The target was an HMA domain-containing protein from Candidatus Collierbacteria.

Target sequence: MKINNLSFLINDMHCKSCIKIIEATLSEIPGVKITDSDFKKKTVSITYNIDTTTPEILINTIKEIGYKAEIV

Starting nanobody, numbered sequentially along the chain: QVQLQESGGGLVQPGGSLRLSCAASGSIGILLLMGWYRQDPGKGRELVALIHLDGFIKYAGSVKGRFTISRDNAKNTVYLEMSSLKPEDTAVYYCNAFEDRGDGLAERFWGQGTQVTVSS

Backbone model:
């Protein structure tokens, strides 16, 4: 099993409830676990199983709930 | 458990209008986000519109200026006013909501869908 770390910068999250929405959406994806989130820095960090998803899928998932994510 | 019930779909001529409604029942928390997605047969669901509890709204580019999302927080209901409808808007429209009960991750719920058909 291969696990990678990934951090997203999501500058257009404007409230703490945005973090809850993003975390819930990412956690629906098999092999994804939330490791940290920081509203002040506008960051969400995860681990993911490279066999079940890709960074591109994760960015698109965030886009489909109305946010723009950049890998940092 | 939140249950989402859509209504208001149907058959309409191009240029026509429809109003979709989606009522949430069984919520014991706060509905942070409500919205609409749509799906053509054989394709994935695509975002149509989202409305946050604080009033922030997002539309897909293809519907901007023609569709209006709103919510009534007292009724836990989200609406989609659709105007200037095109054959390309034909799809099953799904209601979506995120509930935060304060005891963990928020949870997403889906309705069963309502068919919108725009026939030429």

All structures and effects on binding described here came from computational prediction, not from laboratory testing.

The first candidate changed L to Y at position 50 and D to E at position 100, and predicted affinity fell relative to the starting design. In CDR2, L50 had rested against the target's I65, whereas the tyrosine only grazed I65, G66 and Y67. In CDR3, E100 kept the salt bridge to target K20. Poorer hydrophobic packing at position 50 was a plausible cause, although neither mutation was tested alone.

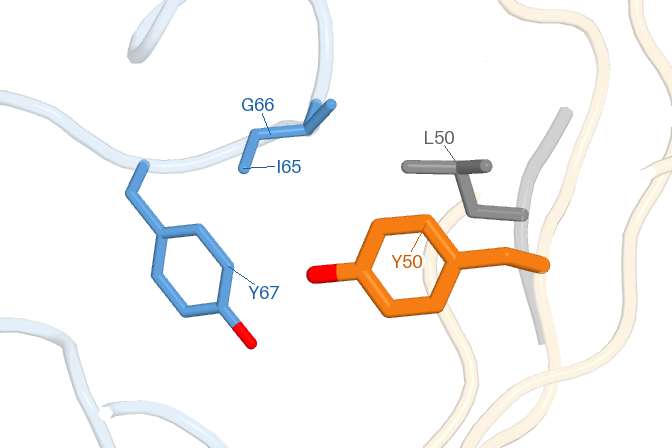
L to Y at position 50 near target I65, G66 and Y67, with the old side chain gray, the new one orange and target residues blue. Only one of the repeated predictions is pictured each time, with dashes for its possible hydrogen bonds; some don't hold up in repeat predictions, and the text doesn't count them.

Changing D to E at position 100 and R to K at position 108 produced much looser predicted binding than the current lead, still the starting design. Both CDR3 residues kept their salt bridges, to target K20 and E28 respectively, but stopped packing against those partners. The lysine also lacked the arginine's hydrogen bond to target T25. Conserving charge was apparently not enough.

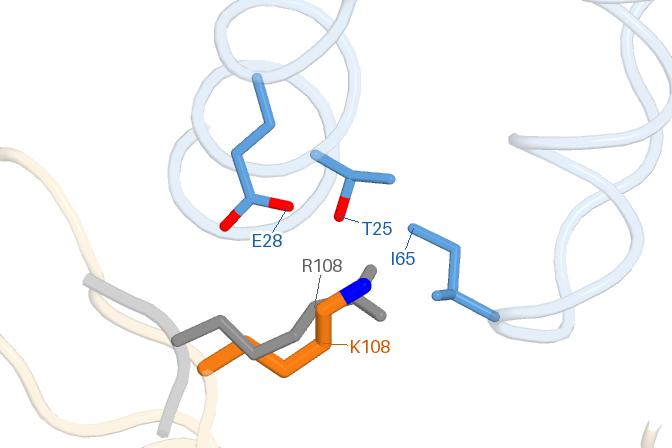
R to K at position 108, with target T25, E28 and I65.

Mutating H to Y at position 52 and K to S at position 58, both in CDR2, impaired predicted binding. The histidine had hardly reached the target, while the tyrosine lay against its H14, I21 and Y67 and hydrogen-bonded to the I65 backbone. The short serine, however, gave up most of the lysine's contact with target G66. That loss may have outweighed the added contacts.

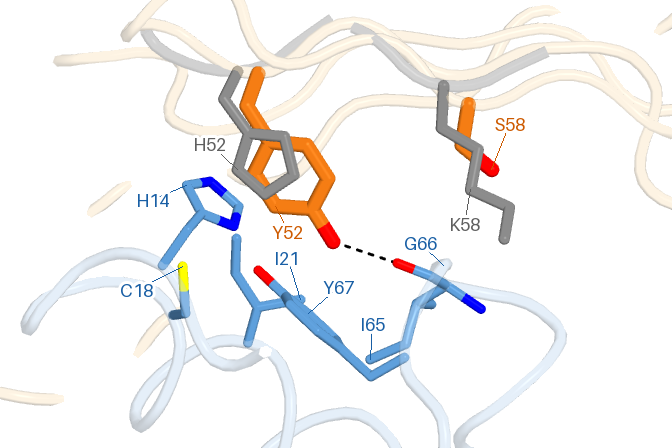
H to Y at position 52 and K to S at position 58, with target H14, I21, I65, G66 and Y67.

In the candidate with H to L at position 52, F to N at position 56 and D to W at position 100, the modelled interaction was greatly weakened. No reliable bound arrangement emerged. The mutations removed both the ring that had covered target H14 and the charge paired with target K20, and either could have mattered.

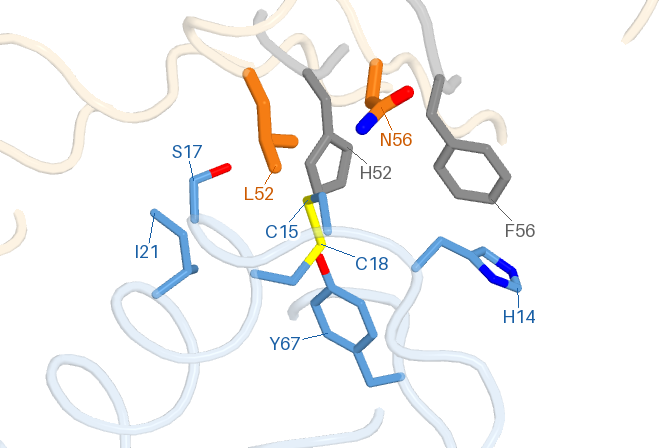
H to L at position 52 and F to N at position 56, with target H14, S17, I21 and Y67.

With D to N at position 100 introduced alone, predicted affinity dropped. Asparagine is nearly the size of aspartate but neutral, so it lost the salt bridge and kept only a glancing contact with target K20. The binder's A106 settled against that lysine, apparently without compensating. This pointed to the value of the negative charge.

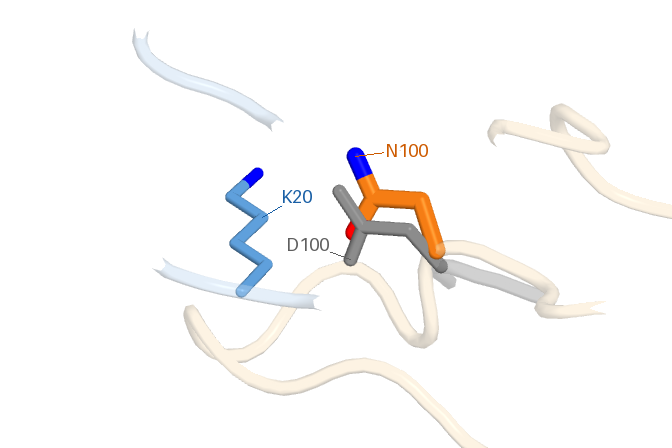
D to N at position 100, with target K20.

D to G at position 100 also gave looser computed binding than the current lead. With no side chain, the position lost all consistent contact with the target. The binder's F98 gained packing against target I65, and its A106 against K20, but these seemed a poor exchange for the ion pair.

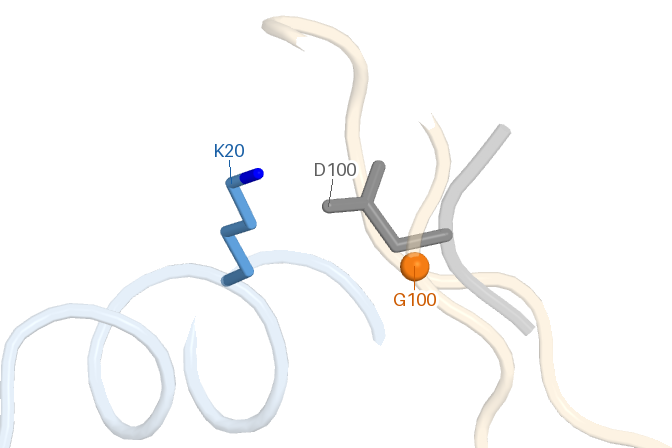
D to G at position 100, with target K20.

When introduced into CDR3, F to W at position 98 was predicted to impair binding. The tryptophan kept the phenylalanine's contacts with I21 and A24 on the target helix and extended to T25. Meanwhile, binder R108 lost its salt bridge to target E28, and binder L32 came away from K20. The larger ring probably gained its reach by disturbing its neighbors.

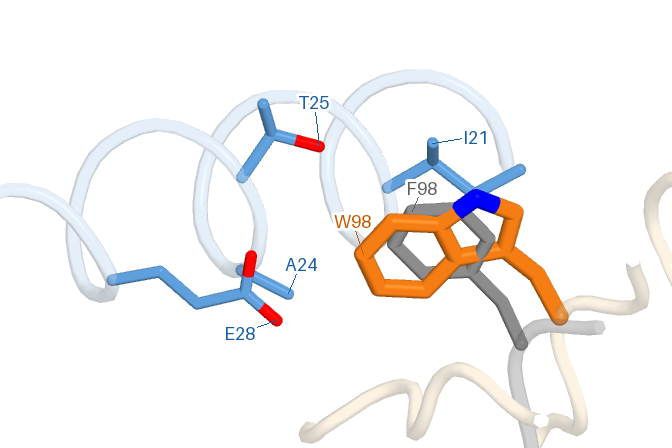
F to W at position 98, with target I21, A24, T25 and E28.

In the candidate with A to L at position 106, the predicted interaction was much weaker. This CDR3 alanine had only skimmed target K20 and A24, and the leucine pressed against K20 and I21. Binder L32 lost its hold on those same residues, and F98 left target A24. The added bulk appeared to compete for surface that the binder already covered.

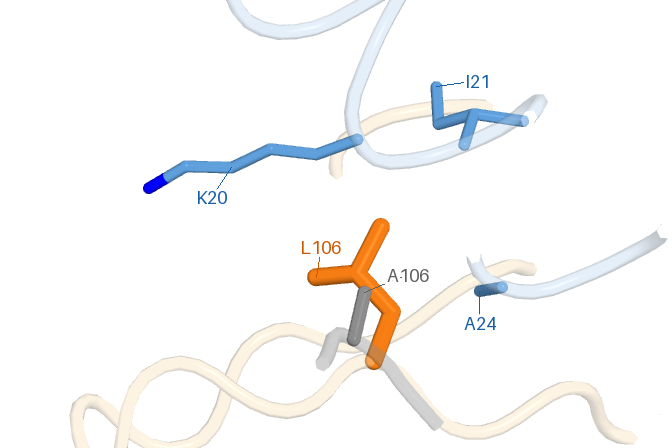
A to L at position 106, with target K20, I21 and A24.

With F to G at position 98 and L to I at position 105, predicted affinity fell sharply, and the binder could not be placed with confidence. Glycine removed the ring over target I21 and A24, a likely source of hydrophobic burial. The leucine had lain against target E23, so its replacement may also have contributed.

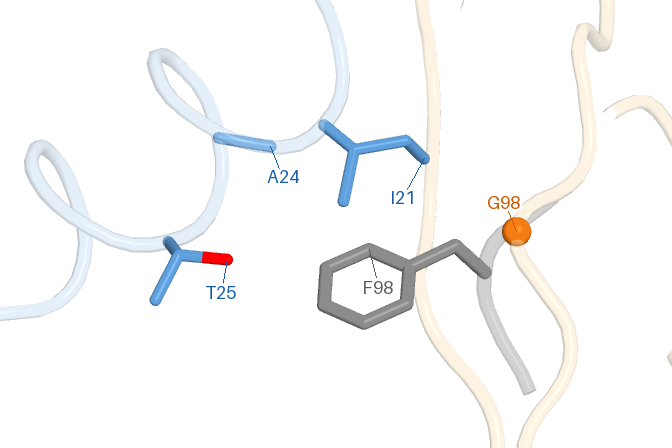
F to G at position 98, with target I21, A24 and T25.

Combining L to V at position 32, F to Y at position 56 and L to I at position 105 produced far looser modelled binding. In CDR1, the shorter valine retained target S17 and I21 but no longer reached K20. Y56 still covered target H14, while I105 lost the contact with E23 and binder F98 slipped off A24. Thinner packing along the helix may have explained the result.

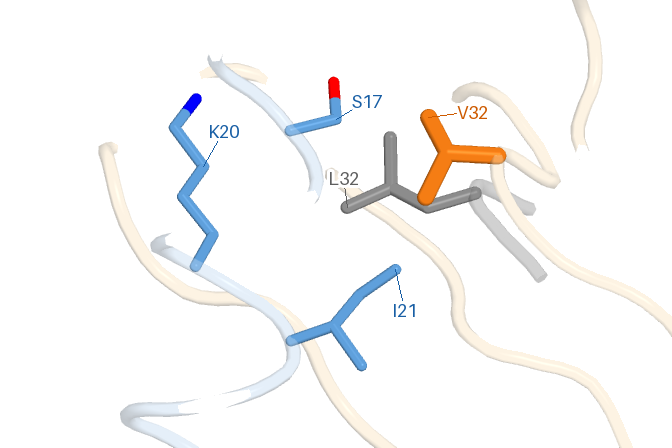
L to V at position 32, with target S17, K20 and I21.

D to Y at position 54 severely impaired predicted binding. This CDR2 aspartate had hydrogen-bonded to target H14, and the mutant yielded no dependable pose. The site may have needed a small polar group, or simply lacked room for a ring.

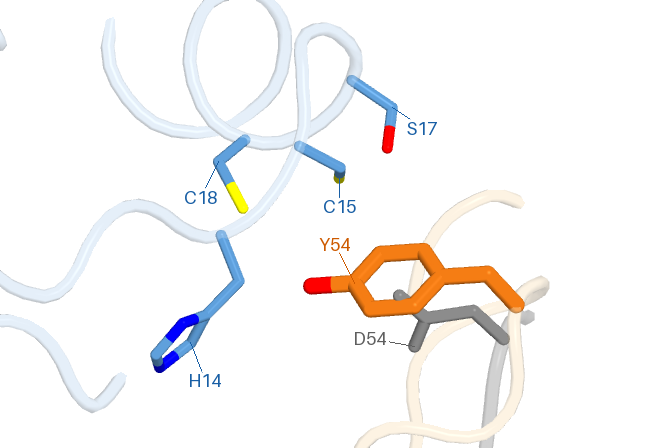
D to Y at position 54, with target H14, C15, S17 and C18.

In the candidate with H to Y at position 52 and F to I at position 56, the predicted interaction was strengthened. Y52 again lay against target H14, I21 and Y67 and hydrogen-bonded to the I65 backbone, while I56 preserved the packing on H14. The tyrosine seemed to fill space that histidine had left open. Since it had made the same contacts in the weaker candidate carrying S58, its benefit probably depended on keeping K58, on having the smaller residue at 56, or both. Both mutations were carried forward as the current lead.

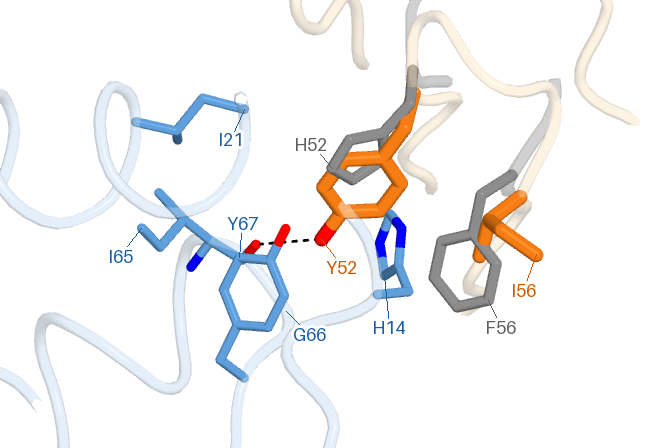
H to Y at position 52 and F to I at position 56, with target H14, I21, I65, G66 and Y67.

With L to R at position 33, I to V at position 56 and L to Y at position 105 added, predicted affinity rose again. In CDR1, R33 kept the leucine's contact with target I21 and added a hydrogen bond to the I65 backbone, a dual role suited to arginine's long stem and polar tip. Binder Y52 switched its hydrogen bond from that backbone to target Y67, while L32 left I21 and L50 left I65. V56 still met target H14, and position 105 had no lasting contact before or after. The rearranged hydrogen bonds may have helped, but no mutation was isolated. All three entered the current lead.

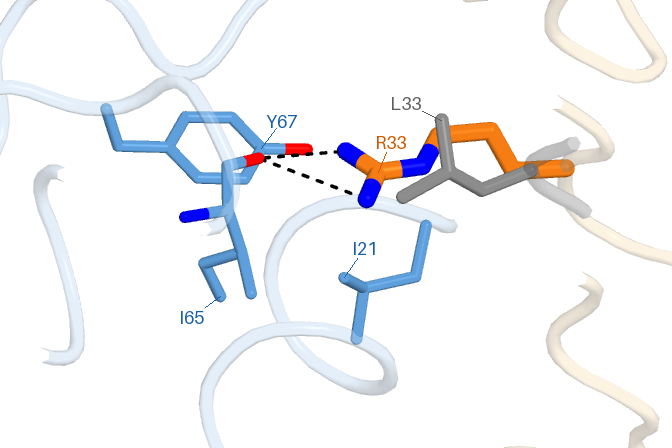
L to R at position 33, with target I21, I65 and Y67.

L to F at position 31 gave tighter predicted binding than the current lead and was retained. Neither side chain at this CDR1 position consistently touched the target, so the contacts did not explain the gain.

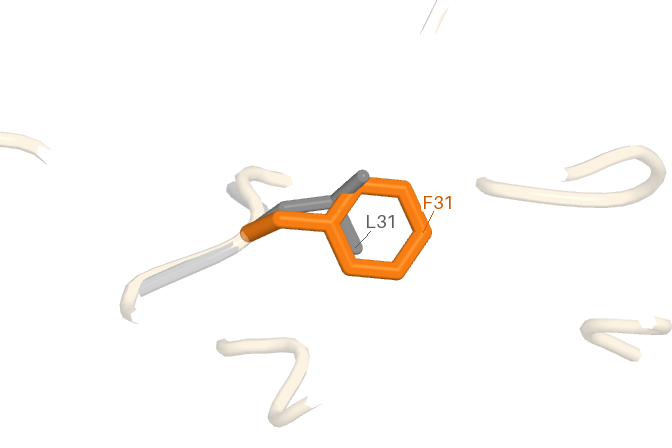
L to F at position 31, with no target residue close enough to be drawn.

Mutating V to T at position 56 and F to V at position 98 was predicted to impair binding badly, and left the pose uncertain. Threonine put a hydroxyl where valine had met target H14, and the new valine offered much less surface for target I21 and A24. Either loss of nonpolar contact could have been responsible.

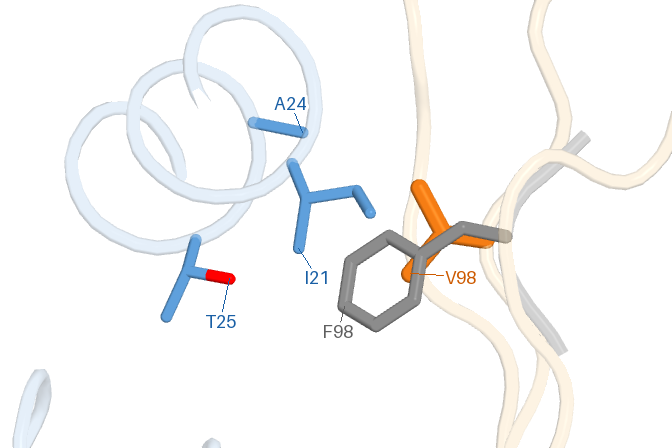
F to V at position 98, with target I21, A24 and T25.

In the candidate with L to D at position 32, K to Q at position 58 and R to N at position 108, the computed interaction was far weaker. No trustworthy complex was obtained. A charge replaced the leucine lying against target S17 and K20, and asparagine could not form the salt bridge to E28. K58 had by then been only loosely near target D12, H14 and G66.

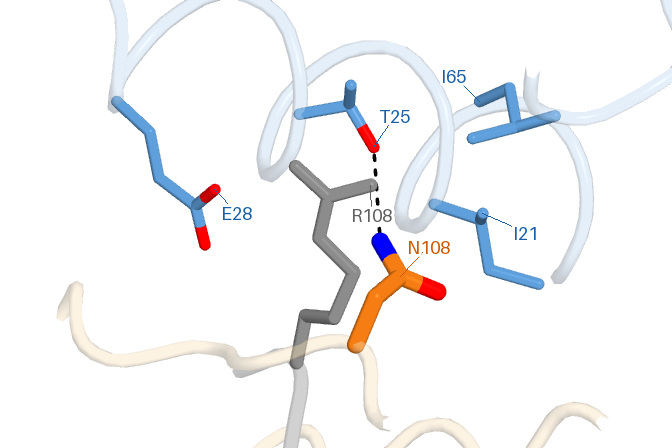
R to N at position 108, with target I21, T25, E28 and I65.

With L to F at position 32 and R to G at position 33, predicted affinity dropped steeply. F32 kept target S17 and traded K20 for I21, while glycine lost both the arginine's packing on I21 and its bond to the I65 backbone. Binder K58 gained a salt bridge to target D12 and contacts with G66 and Y67, but these peripheral gains apparently could not replace the central ones.

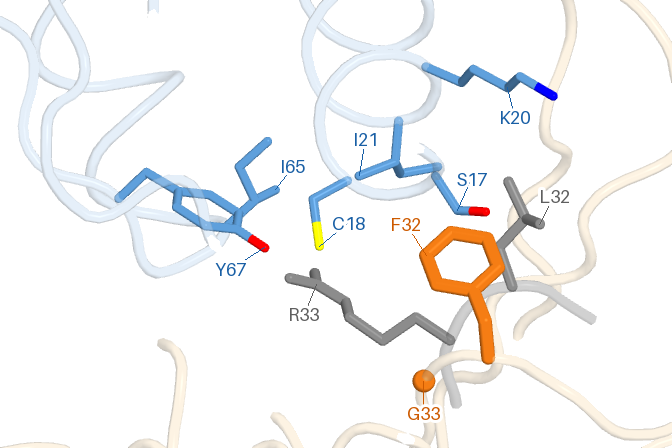
L to F at position 32 and R to G at position 33, with target S17, K20, I21 and I65.

G to R at position 104 produced looser modelled binding than the current lead. The glycine had brushed target K20, and the arginine merely brushed target E23 and I34, forming no salt bridge. These faint contacts explained little, although CDR3 may have depended on glycine's flexibility.

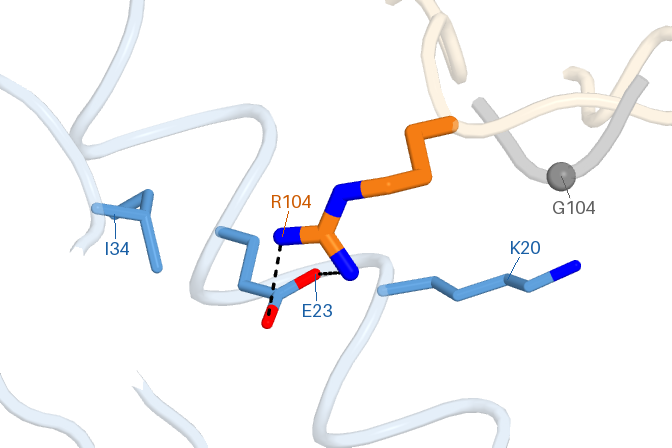
G to R at position 104, with target K20, E23 and I34.

Changing L to T at position 32, D to V at position 54 and R to H at position 108 strongly impaired predicted binding, with no convincing pose. Threonine shortened the side chain facing target S17 and K20, valine removed a charge near H14 and C15, and mostly neutral histidine was a poor partner for E28. Their separate effects could not be resolved.

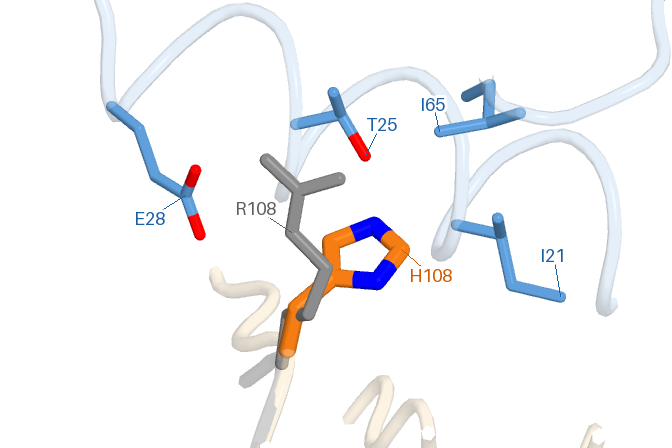
R to H at position 108, laid onto the current lead's pose, with target I21, T25, E28 and I65.

The best design overall carried F31, R33, Y52, V56 and Y105. It was predicted to bind far better than the starting nanobody, with a confidently modelled interface.

Final sequence: QVQLQESGGGLVQPGGSLRLSCAASGSIGIFLRMGWYRQDPGKGRELVALIYLDGVIKYAGSVKGRFTISRDNAKNTVYLEMSSLKPEDTAVYYCNAFEDRGDGYAERFWGQGTQVTVSS

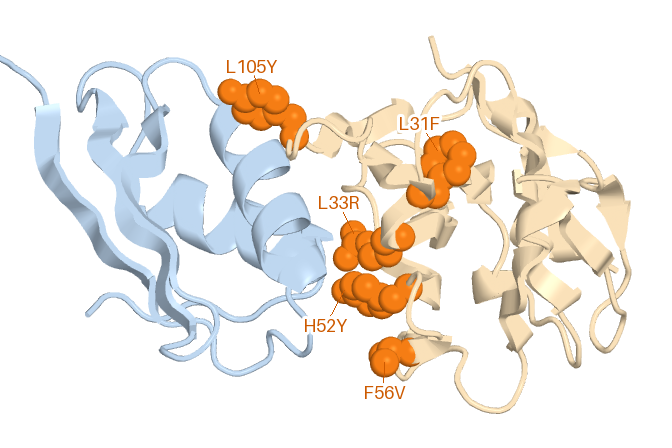
The whole final complex, with the target pale blue, the binder pale orange and side chains differing from the start as orange spheres.

The predictions favored nonpolar coverage of the target helix, flanked by complementary charges. Binder F98 covered target I21 and A24, while L32 and a small A106 lay against K20. D100 paired with target K20 and R108 with E28, and no candidate replacing either improved on the lead. Along the neighboring surface, the models favored R33 bonding to the target's I65 backbone, framework Y37 bonding to the E64 backbone, Y52 nestled among H14, C18, I21 and Y67, and a compact hydrophobic residue at 56 against H14. F31 was also preferred, for reasons that remained unclear.

Single mutations argued against neutralizing position 100, enlarging 98 or 106, or placing tyrosine at 54 or arginine at 104. Combined mutations suggested, less firmly, avoiding smaller residues at 32, 33 and 98. Added contacts tended to lower predicted affinity when they displaced existing ones on the target helix.